# Mutating a minibinder against a Rhizobium cyclic nucleotide-binding protein

The target is a cyclic nucleotide-binding domain-containing protein from Rhizobium.

Target sequence: MSLKSDIDLLSRVPLFRGMNDEQLRLLAFGADKRQLTRGHTLFTPGTRVSTAFVVASGAIGLATPTRQGNRRLEDAGPGSLLCELALISEHECSLTAVAVEDSEVLQVTRSLFSRLMEEFPQVAVVLDQRIRDNLNRMIGELSRIETKFNS

Starting binder sequence: SKKIFKKIKTFMEENGFEDVDADTFEDLSEEKYKKIFESAQEMVEEVMEEVEEEEDDDDDDDDDMIVILVRMAQSLLRLIRLGFLLRELKSQ

This is the structural model for those sequences.
Amino acid sequence: MSLKSDIDLLSRVPLFRGMNDEQLRLLAFGADKRQLTRGHTLFTPGTRVSTAFVVASGAIGLATPTRQGNRRLEDAGPGSLLCELALISEHECSLTAVAVEDSEVLQVTRSLFSRLMEEFPQVAVVLDQRIRDNLNRMIGELSRIETKFNS
Amino acid sequence: SKKIFKKIKTFMEENGFEDVDADTFEDLSEEKYKKIFESAQEMVEEVMEEVEEEEDDDDDDDDDMIVILVRMAQSLLRLIRLGFLLRELKSQ
Repeated sequence: MSLKSDIDLLSRVPLFRGMNDEQLRLLAFGADKRQLTRGHTLFTPGTRVSTAFVVASGAIGLATPTRQGNRRLEDAGPGSLLCELALISEHECSLTAVAVEDSEVLQVTRSLFSRLMEEFPQVAVVLDQRIRDNLNRMIGELSRIETKFNS
Repeated sequence: SKKIFKKIKTFMEENGFEDVDADTFEDLSEEKYKKIFESAQEMVEEVMEEVEEEEDDDDDDDDDMIVILVRMAQSLLRLIRLGFLLRELKSQ
């Protein structure tokens, strides 16, 4: 896959929206592409990671652990960002992630992301705005859901 | 699922998430950041416990709402943690 297609993929990641072409190019150039065969486990709960994953192709099945076993949530398709907390600090995964078909992921390491933040300090402002926008959207969603319980 | 919603709503009210803006995380002490994060972790644990109780119920009509609420709870935790960690990175 080309650098140009990797830049385009990264631009579609919601958390990275608002980053400019130069910033996305640094990420795409420094990221490592990894092939996953169907059935491969990418991570499980408690796995320590220093890398986030962007799904480039295929699908990664996500499940949350329960006392009864893993409860299936949804599949992560192209443009999905997994383990985003690893971009900033060492992180233990809380989900099981398994390739449900042959897939490719871009690995974005904490050191690469730290380099991005150092070279482009405005990235932190963009990400903070993305977080605020998402929190406000969720507050609105919560209010909408509340009306369904209060009739 | 109403019990799950109430756990999320209680967390939001207890931690002042009625109006989130850029300054929400900047002026908080390290101790307050930690308490909010721990509160979010507890909220998600309570949500998942309630999900397991509702899994023993044969009411299939709630499954879509349960998925939505679980995703919401987990997204809140991730967003709060990410915002906290961005503050720590900025301070280095």

All structures and binding effects described here are computed predictions, and none was measured in an experiment.

## The leucines of binder helix 4

The first variant, L82I+L89A, is predicted to bind far more weakly than the starting design. Binder L82 originally nestles among target L15, L85, I88 and I131, while binder L89 meets target I88 and M117. The variant cannot be placed reliably on the target. Reshaping one leucine and shortening the other may spoil the fit to this hydrophobic patch.

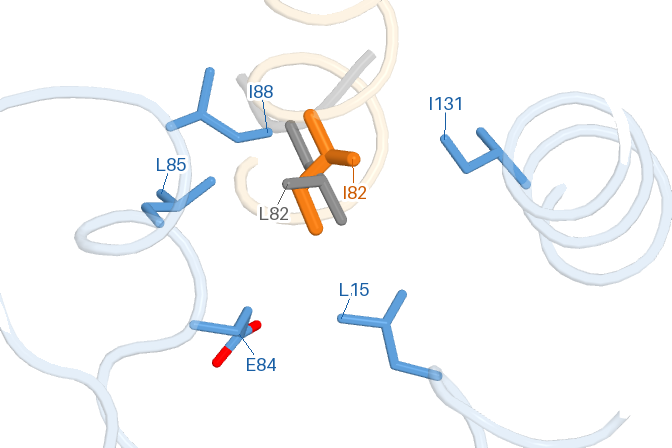
Binder L82I is shown with the old side chain gray, the new one orange, and target L15, E84, L85, I88 and I131 blue. Here and below, any dashes link polar atoms that lie close in one sampled model; the text goes by what most predictions agree on, which may be fewer bonds.

For L76D+R78L, the predicted effect is strongly negative. In the starting design, binder L76 rests on target M138 and binder R78 forms a salt bridge with target E84. No dependable pose emerges, but placing a charge against methionine and removing the glutamate's partner could both be costly.

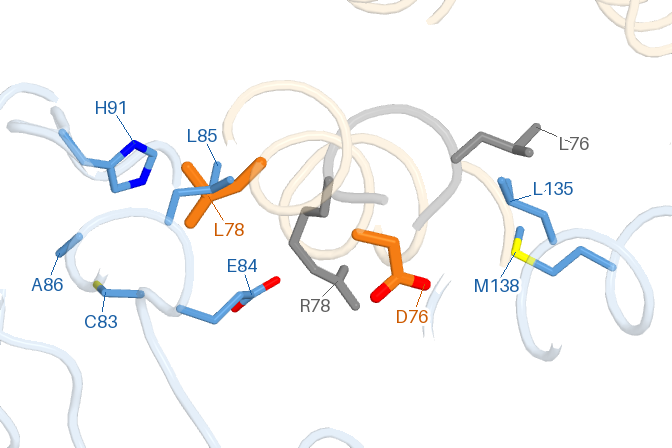
The L76D+R78L variant is overlaid on the earlier pose, near target E84, L85, L135 and M138.

R78Q+L79D is also expected to be a much weaker binder, so the starting design stays. Binder R78 loses the charge that paired with target E84, and aspartate replaces a leucine lying against target I131, N134 and L135. Burying a carboxylate there is probably unfavorable, though the new pose is too uncertain to tell.

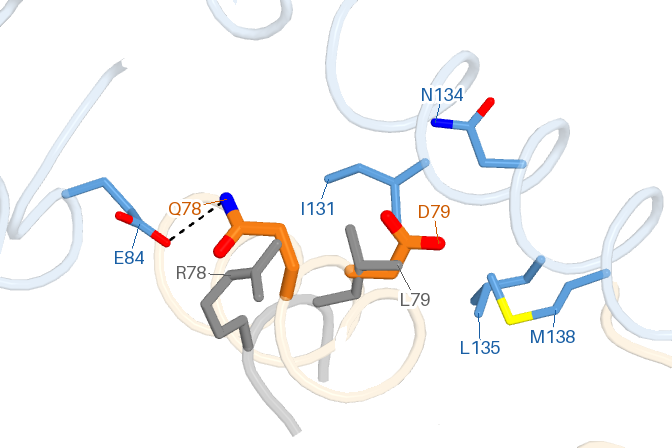
Binder R78Q+L79D is shown with target E84, I131, N134, L135 and M138.

## Binder helices 1 and 4 against the target's helices and strands

With D19F+V70I, predicted binding is stronger, and this becomes the best design so far. In binder helix 1, D19 had no consistent partner, whereas F19 lies against target I139 and S143. In helix 4, I70 settles onto target L73, which valine only grazed. Both mutations add nonpolar contact, so either could explain the gain.

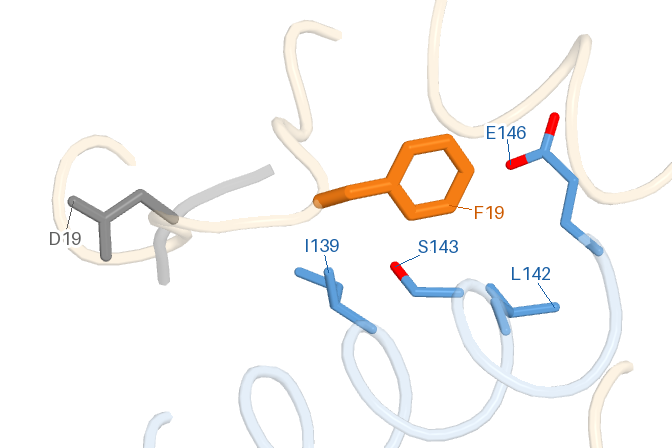
Binder D19F is shown near target I139 and S143, with the old binder overlaid on the new pose.

Adding I70M+L86S is predicted to be severely damaging. Binder M70 only skims target L73, and S86 gives up the leucine's close fit against target I88 and L127. A flexible methionine and a small polar serine probably cover these hydrophobic surfaces poorly.

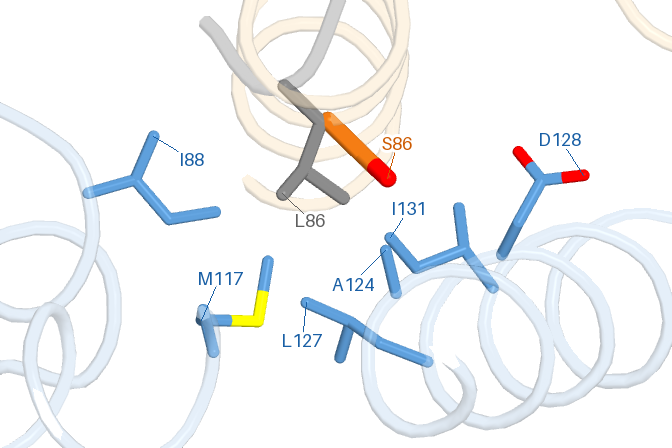
Binder L86S is shown with target I88, A124, L127 and their neighbors.

The modelled interaction gets weaker with M72I+Q74M. Binder M72 spanned target M138, E141, L142 and I145, but the shorter, branched isoleucine reaches only L142. Binder position 74 trades a hydrogen bond to target T64 for contact with target L95, which may not repay these losses.

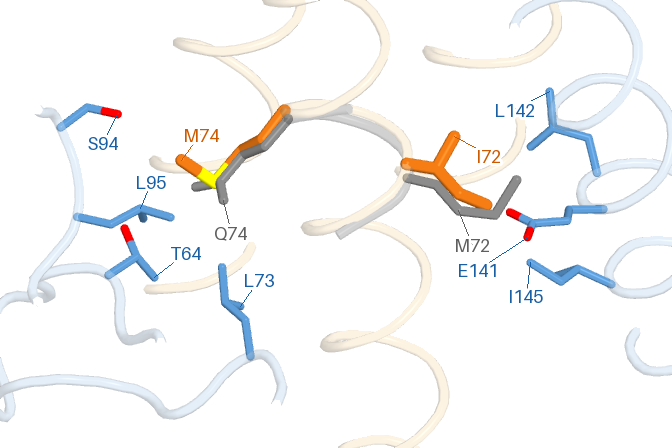
Binder M72I+Q74M is shown with target residues including T64, L95, L142 and I145.

D21N+R81F has a large negative predicted effect. The binder's loop residue 21 loses only a glancing contact with target N136, while F81 keeps the arginine's contact with target L85 and adds H91. A salt bridge from binder D56 to target R67 disappears elsewhere, but the contacts do not readily explain so large a drop.

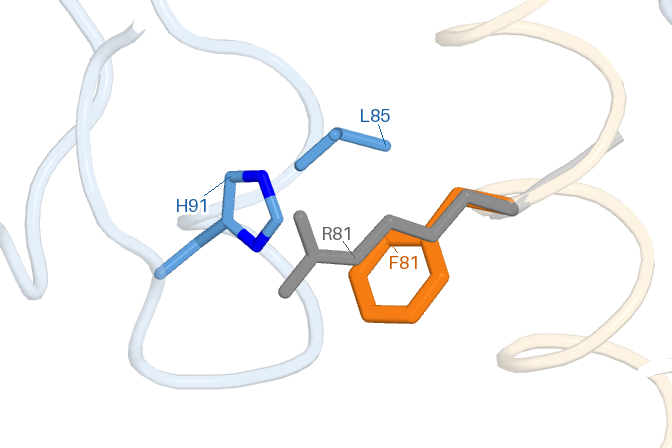
Binder R81F is shown beside target L85 and H91.

M12A+V20S is predicted to be advantageous, and both helix 1 mutations are carried forward. Binder A12 still touches target I139 but no longer L142, and S20 brushes target N136 where valine brushed I139. Smaller side chains might let the helices settle differently, as binder I80 now meets target L135, but the local contacts offer no clear reason.

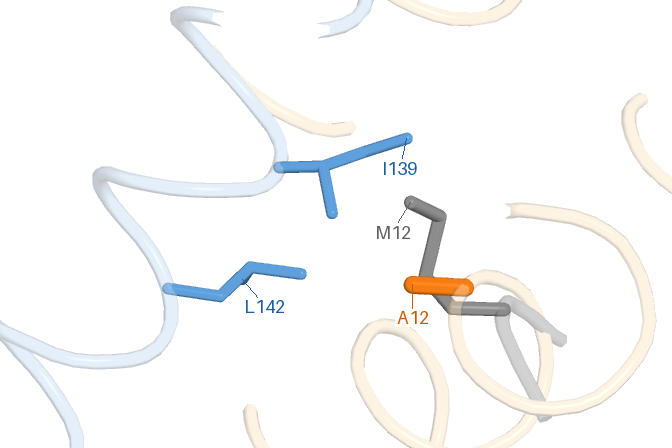
Binder M12A is shown beside target I139 and L142.

## The target's R67 loop and C-terminal helical region

E52D+G83L leaves predicted binding about the same and is not kept. In binder helix 3, the shorter D52 retains a hydrogen bond to the backbone of target R67 but loses the salt bridge to its side chain. Binder L83 gains packing against target D128, I131 and R132. The two changes may offset each other.

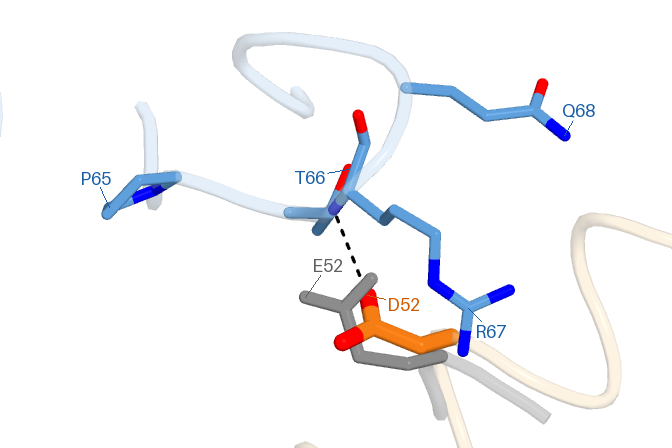
Binder E52D is shown with target P65, T66, R67 and Q68.

Predicted binding is far weaker for F5E+R71L. Binder F5 had covered target L142, I145, E146 and F149, and binder R71 had paired with target E74. The variant has no trustworthy pose. A glutamate facing hydrophobic residues and another acid is a plausible cause, as is the loss of the arginine's charge.

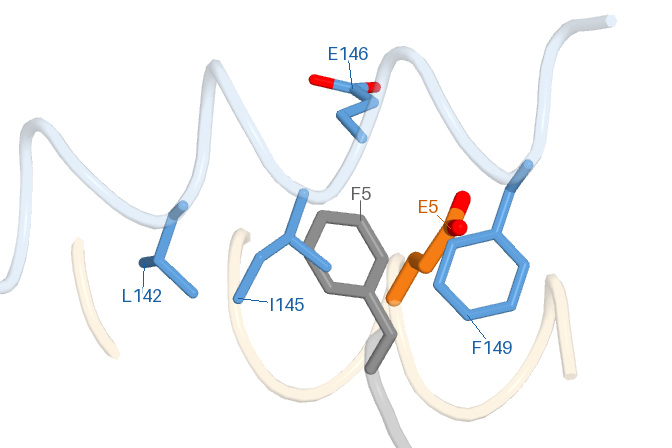
Binder F5E is overlaid on the earlier pose beside target L142, I145, E146 and F149.

V67N+L79Q has a positive predicted effect and becomes the best design so far. Binder N67 keeps valine's contact with target L73 and adds hydrogen bonds to target R71 and the R72 backbone. Binder Q79 gives up target I131 but hydrogen-bonds to target N134 while lying against L135 and M138. Unlike the aspartate tried earlier, glutamine is neutral and may be long enough to both pack and reach a polar partner. Neither mutation can be credited alone.

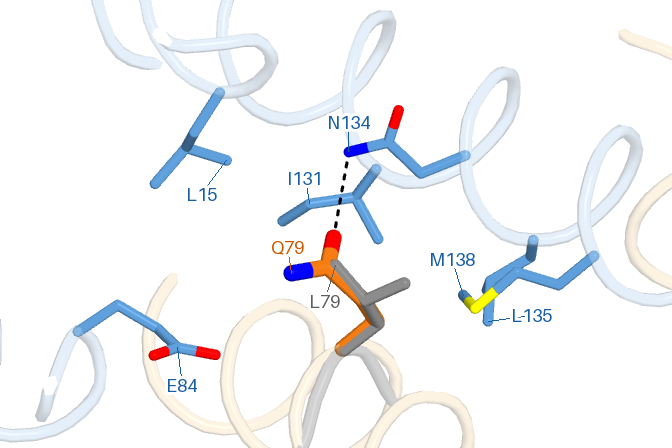
Binder L79Q is shown with target residues including I131, N134, L135 and M138.

F5W+A12M is expected to be a weaker binder. Binder W5 touches the same target residues as phenylalanine, and M12 regains target L142. However, backbone hydrogen bonds from binder F19 to target N136 and from binder S20 to target R132 are lost, suggesting that the extra bulk shifts helix 1.

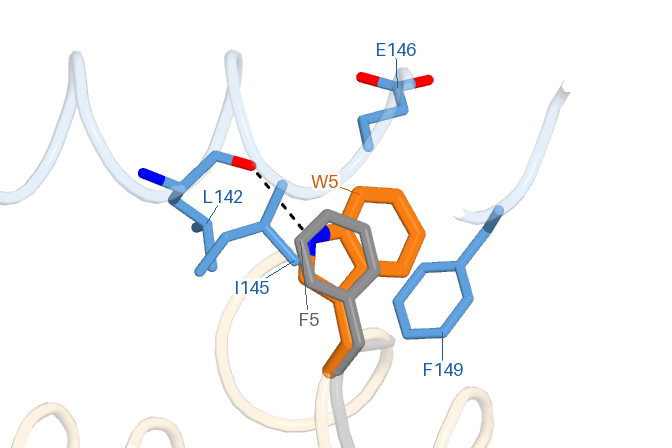
Binder F5W is shown against target L142, I145, E146 and F149.

## Binder helices 4 and 2

R71K+R81K is predicted to be tolerated, with no clear change, and the arginines stay. Binder K71 preserves the salt bridge to target E74, and K81 still leans on target L85. A long, positively charged side chain may be enough at both positions.

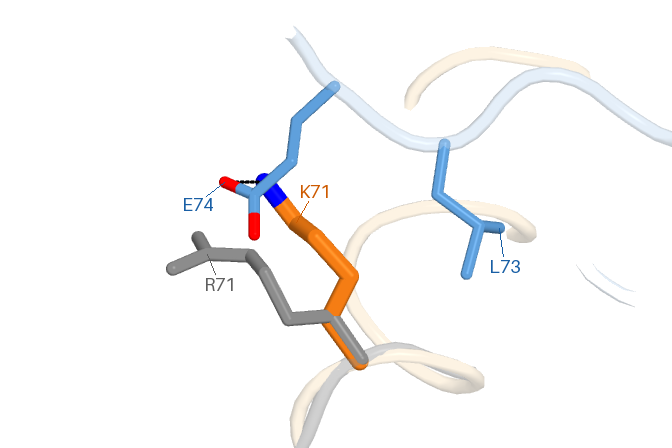
Binder R71K is shown beside target L73 and E74.

With F25A+L86I, the modelled interaction weakens. In binder helix 2, F25 lay across target D128 and R132, which alanine scarcely reaches, and nearby binder backbone hydrogen bonds to R132 vanish. Binder I86 keeps target I88 and L127 and adds A124. The contacts point toward the missing ring, although the isoleucine could also contribute.

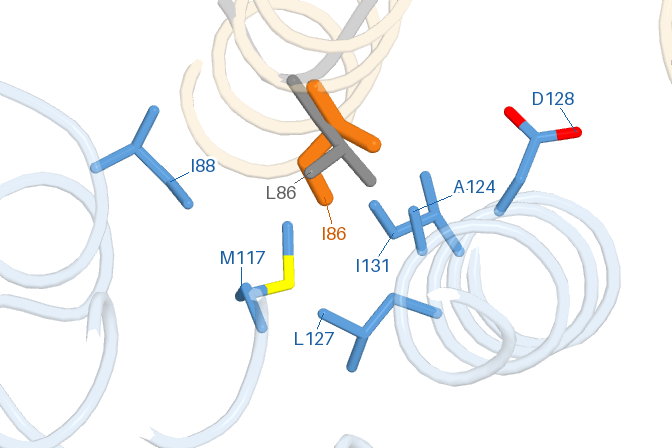
Binder L86I is shown with target I88, A124, L127 and surrounding residues.

G16Y+L82N is predicted to be highly damaging. Tyrosine at binder position 16, in helix 1, only grazes target I139, as glycine did. Binder N82 loses target L15 and E84 and sits among target L85, I88 and I131. Those side chains offer an amide no hydrogen bonds, which probably makes its burial costly.

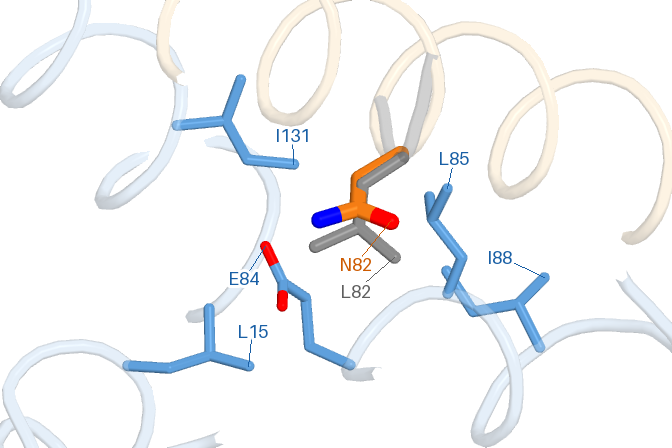
Binder L82N is shown with target L15, E84, L85, I88 and I131.

The predicted effect of A22I+L69P is roughly neutral, and the pair is not adopted. Binder I22 packs against target R132, which alanine only brushed, and hydrogen-bonds to it through the backbone. Binder F19 and S20 lose their own bonds to R132, so the interaction seems simply to move. Binder L69 hardly reached target I145 and F149, and proline makes no lasting contact.

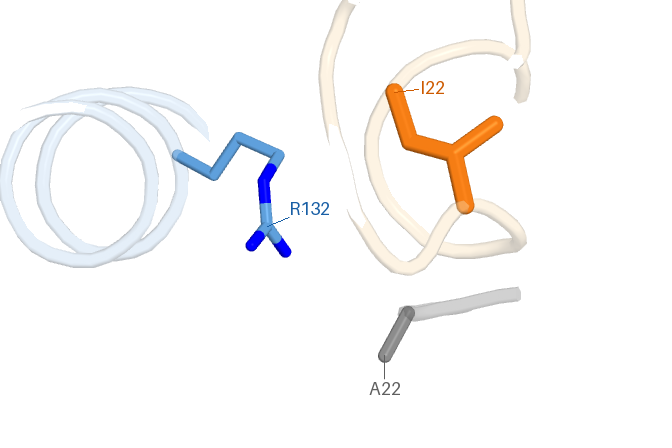
Binder A22I is shown beside target R132.

## The whole interface

The best design overall carries M12A+D19F+V20S+V67N+V70I+L79Q. It is predicted to bind far more strongly than the starting design, and its interface is modelled with confidence.

Final binder sequence: SKKIFKKIKTFAEENGFEFSDADTFEDLSEEKYKKIFESAQEMVEEVMEEVEEEEDDDDDDDDDMINILIRMAQSLLRQIRLGFLLRELKSQ

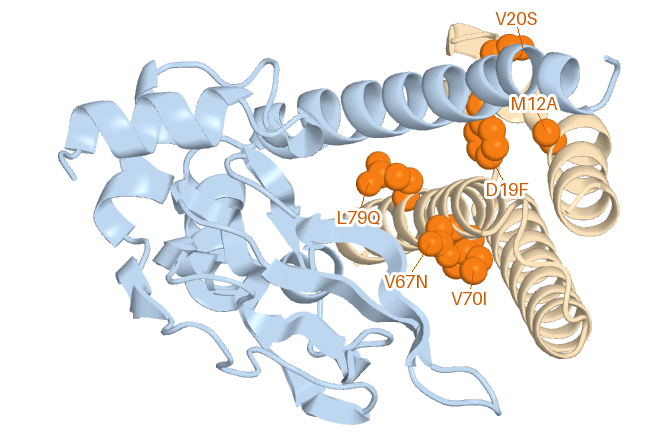
The final complex is shown with the target pale blue, the binder pale orange, and side chains that differ from the start as orange spheres.

Because the mutations came in pairs, preferences at single positions are inferences. The predictions favor hydrophobic coverage of the target's helices: binder F5 and M72 against target L142 and I145, binder F19 against target L135 and I139, and binder leucines 76, 82 and 86 along target M138, I131 and I88. They also favor a ring at binder position 25 and small residues at 12 and 20.

Toward the target's strands, the favored design places binder I70 on target L73 and uses binder N67 and Q74 for hydrogen bonds. Other polar groups fit where they have partners: neutral binder Q79 at target N134, and positive charges at binder 71 and 78 opposite target E74 and E84.

The predictions argue against acids at binder positions 5, 76 and 79, small polar residues at 82 and 86, and added bulk at 5 and 12 together. Even hydrophobic replacements can weaken modelled binding when they shorten or reshape a side chain that already fits.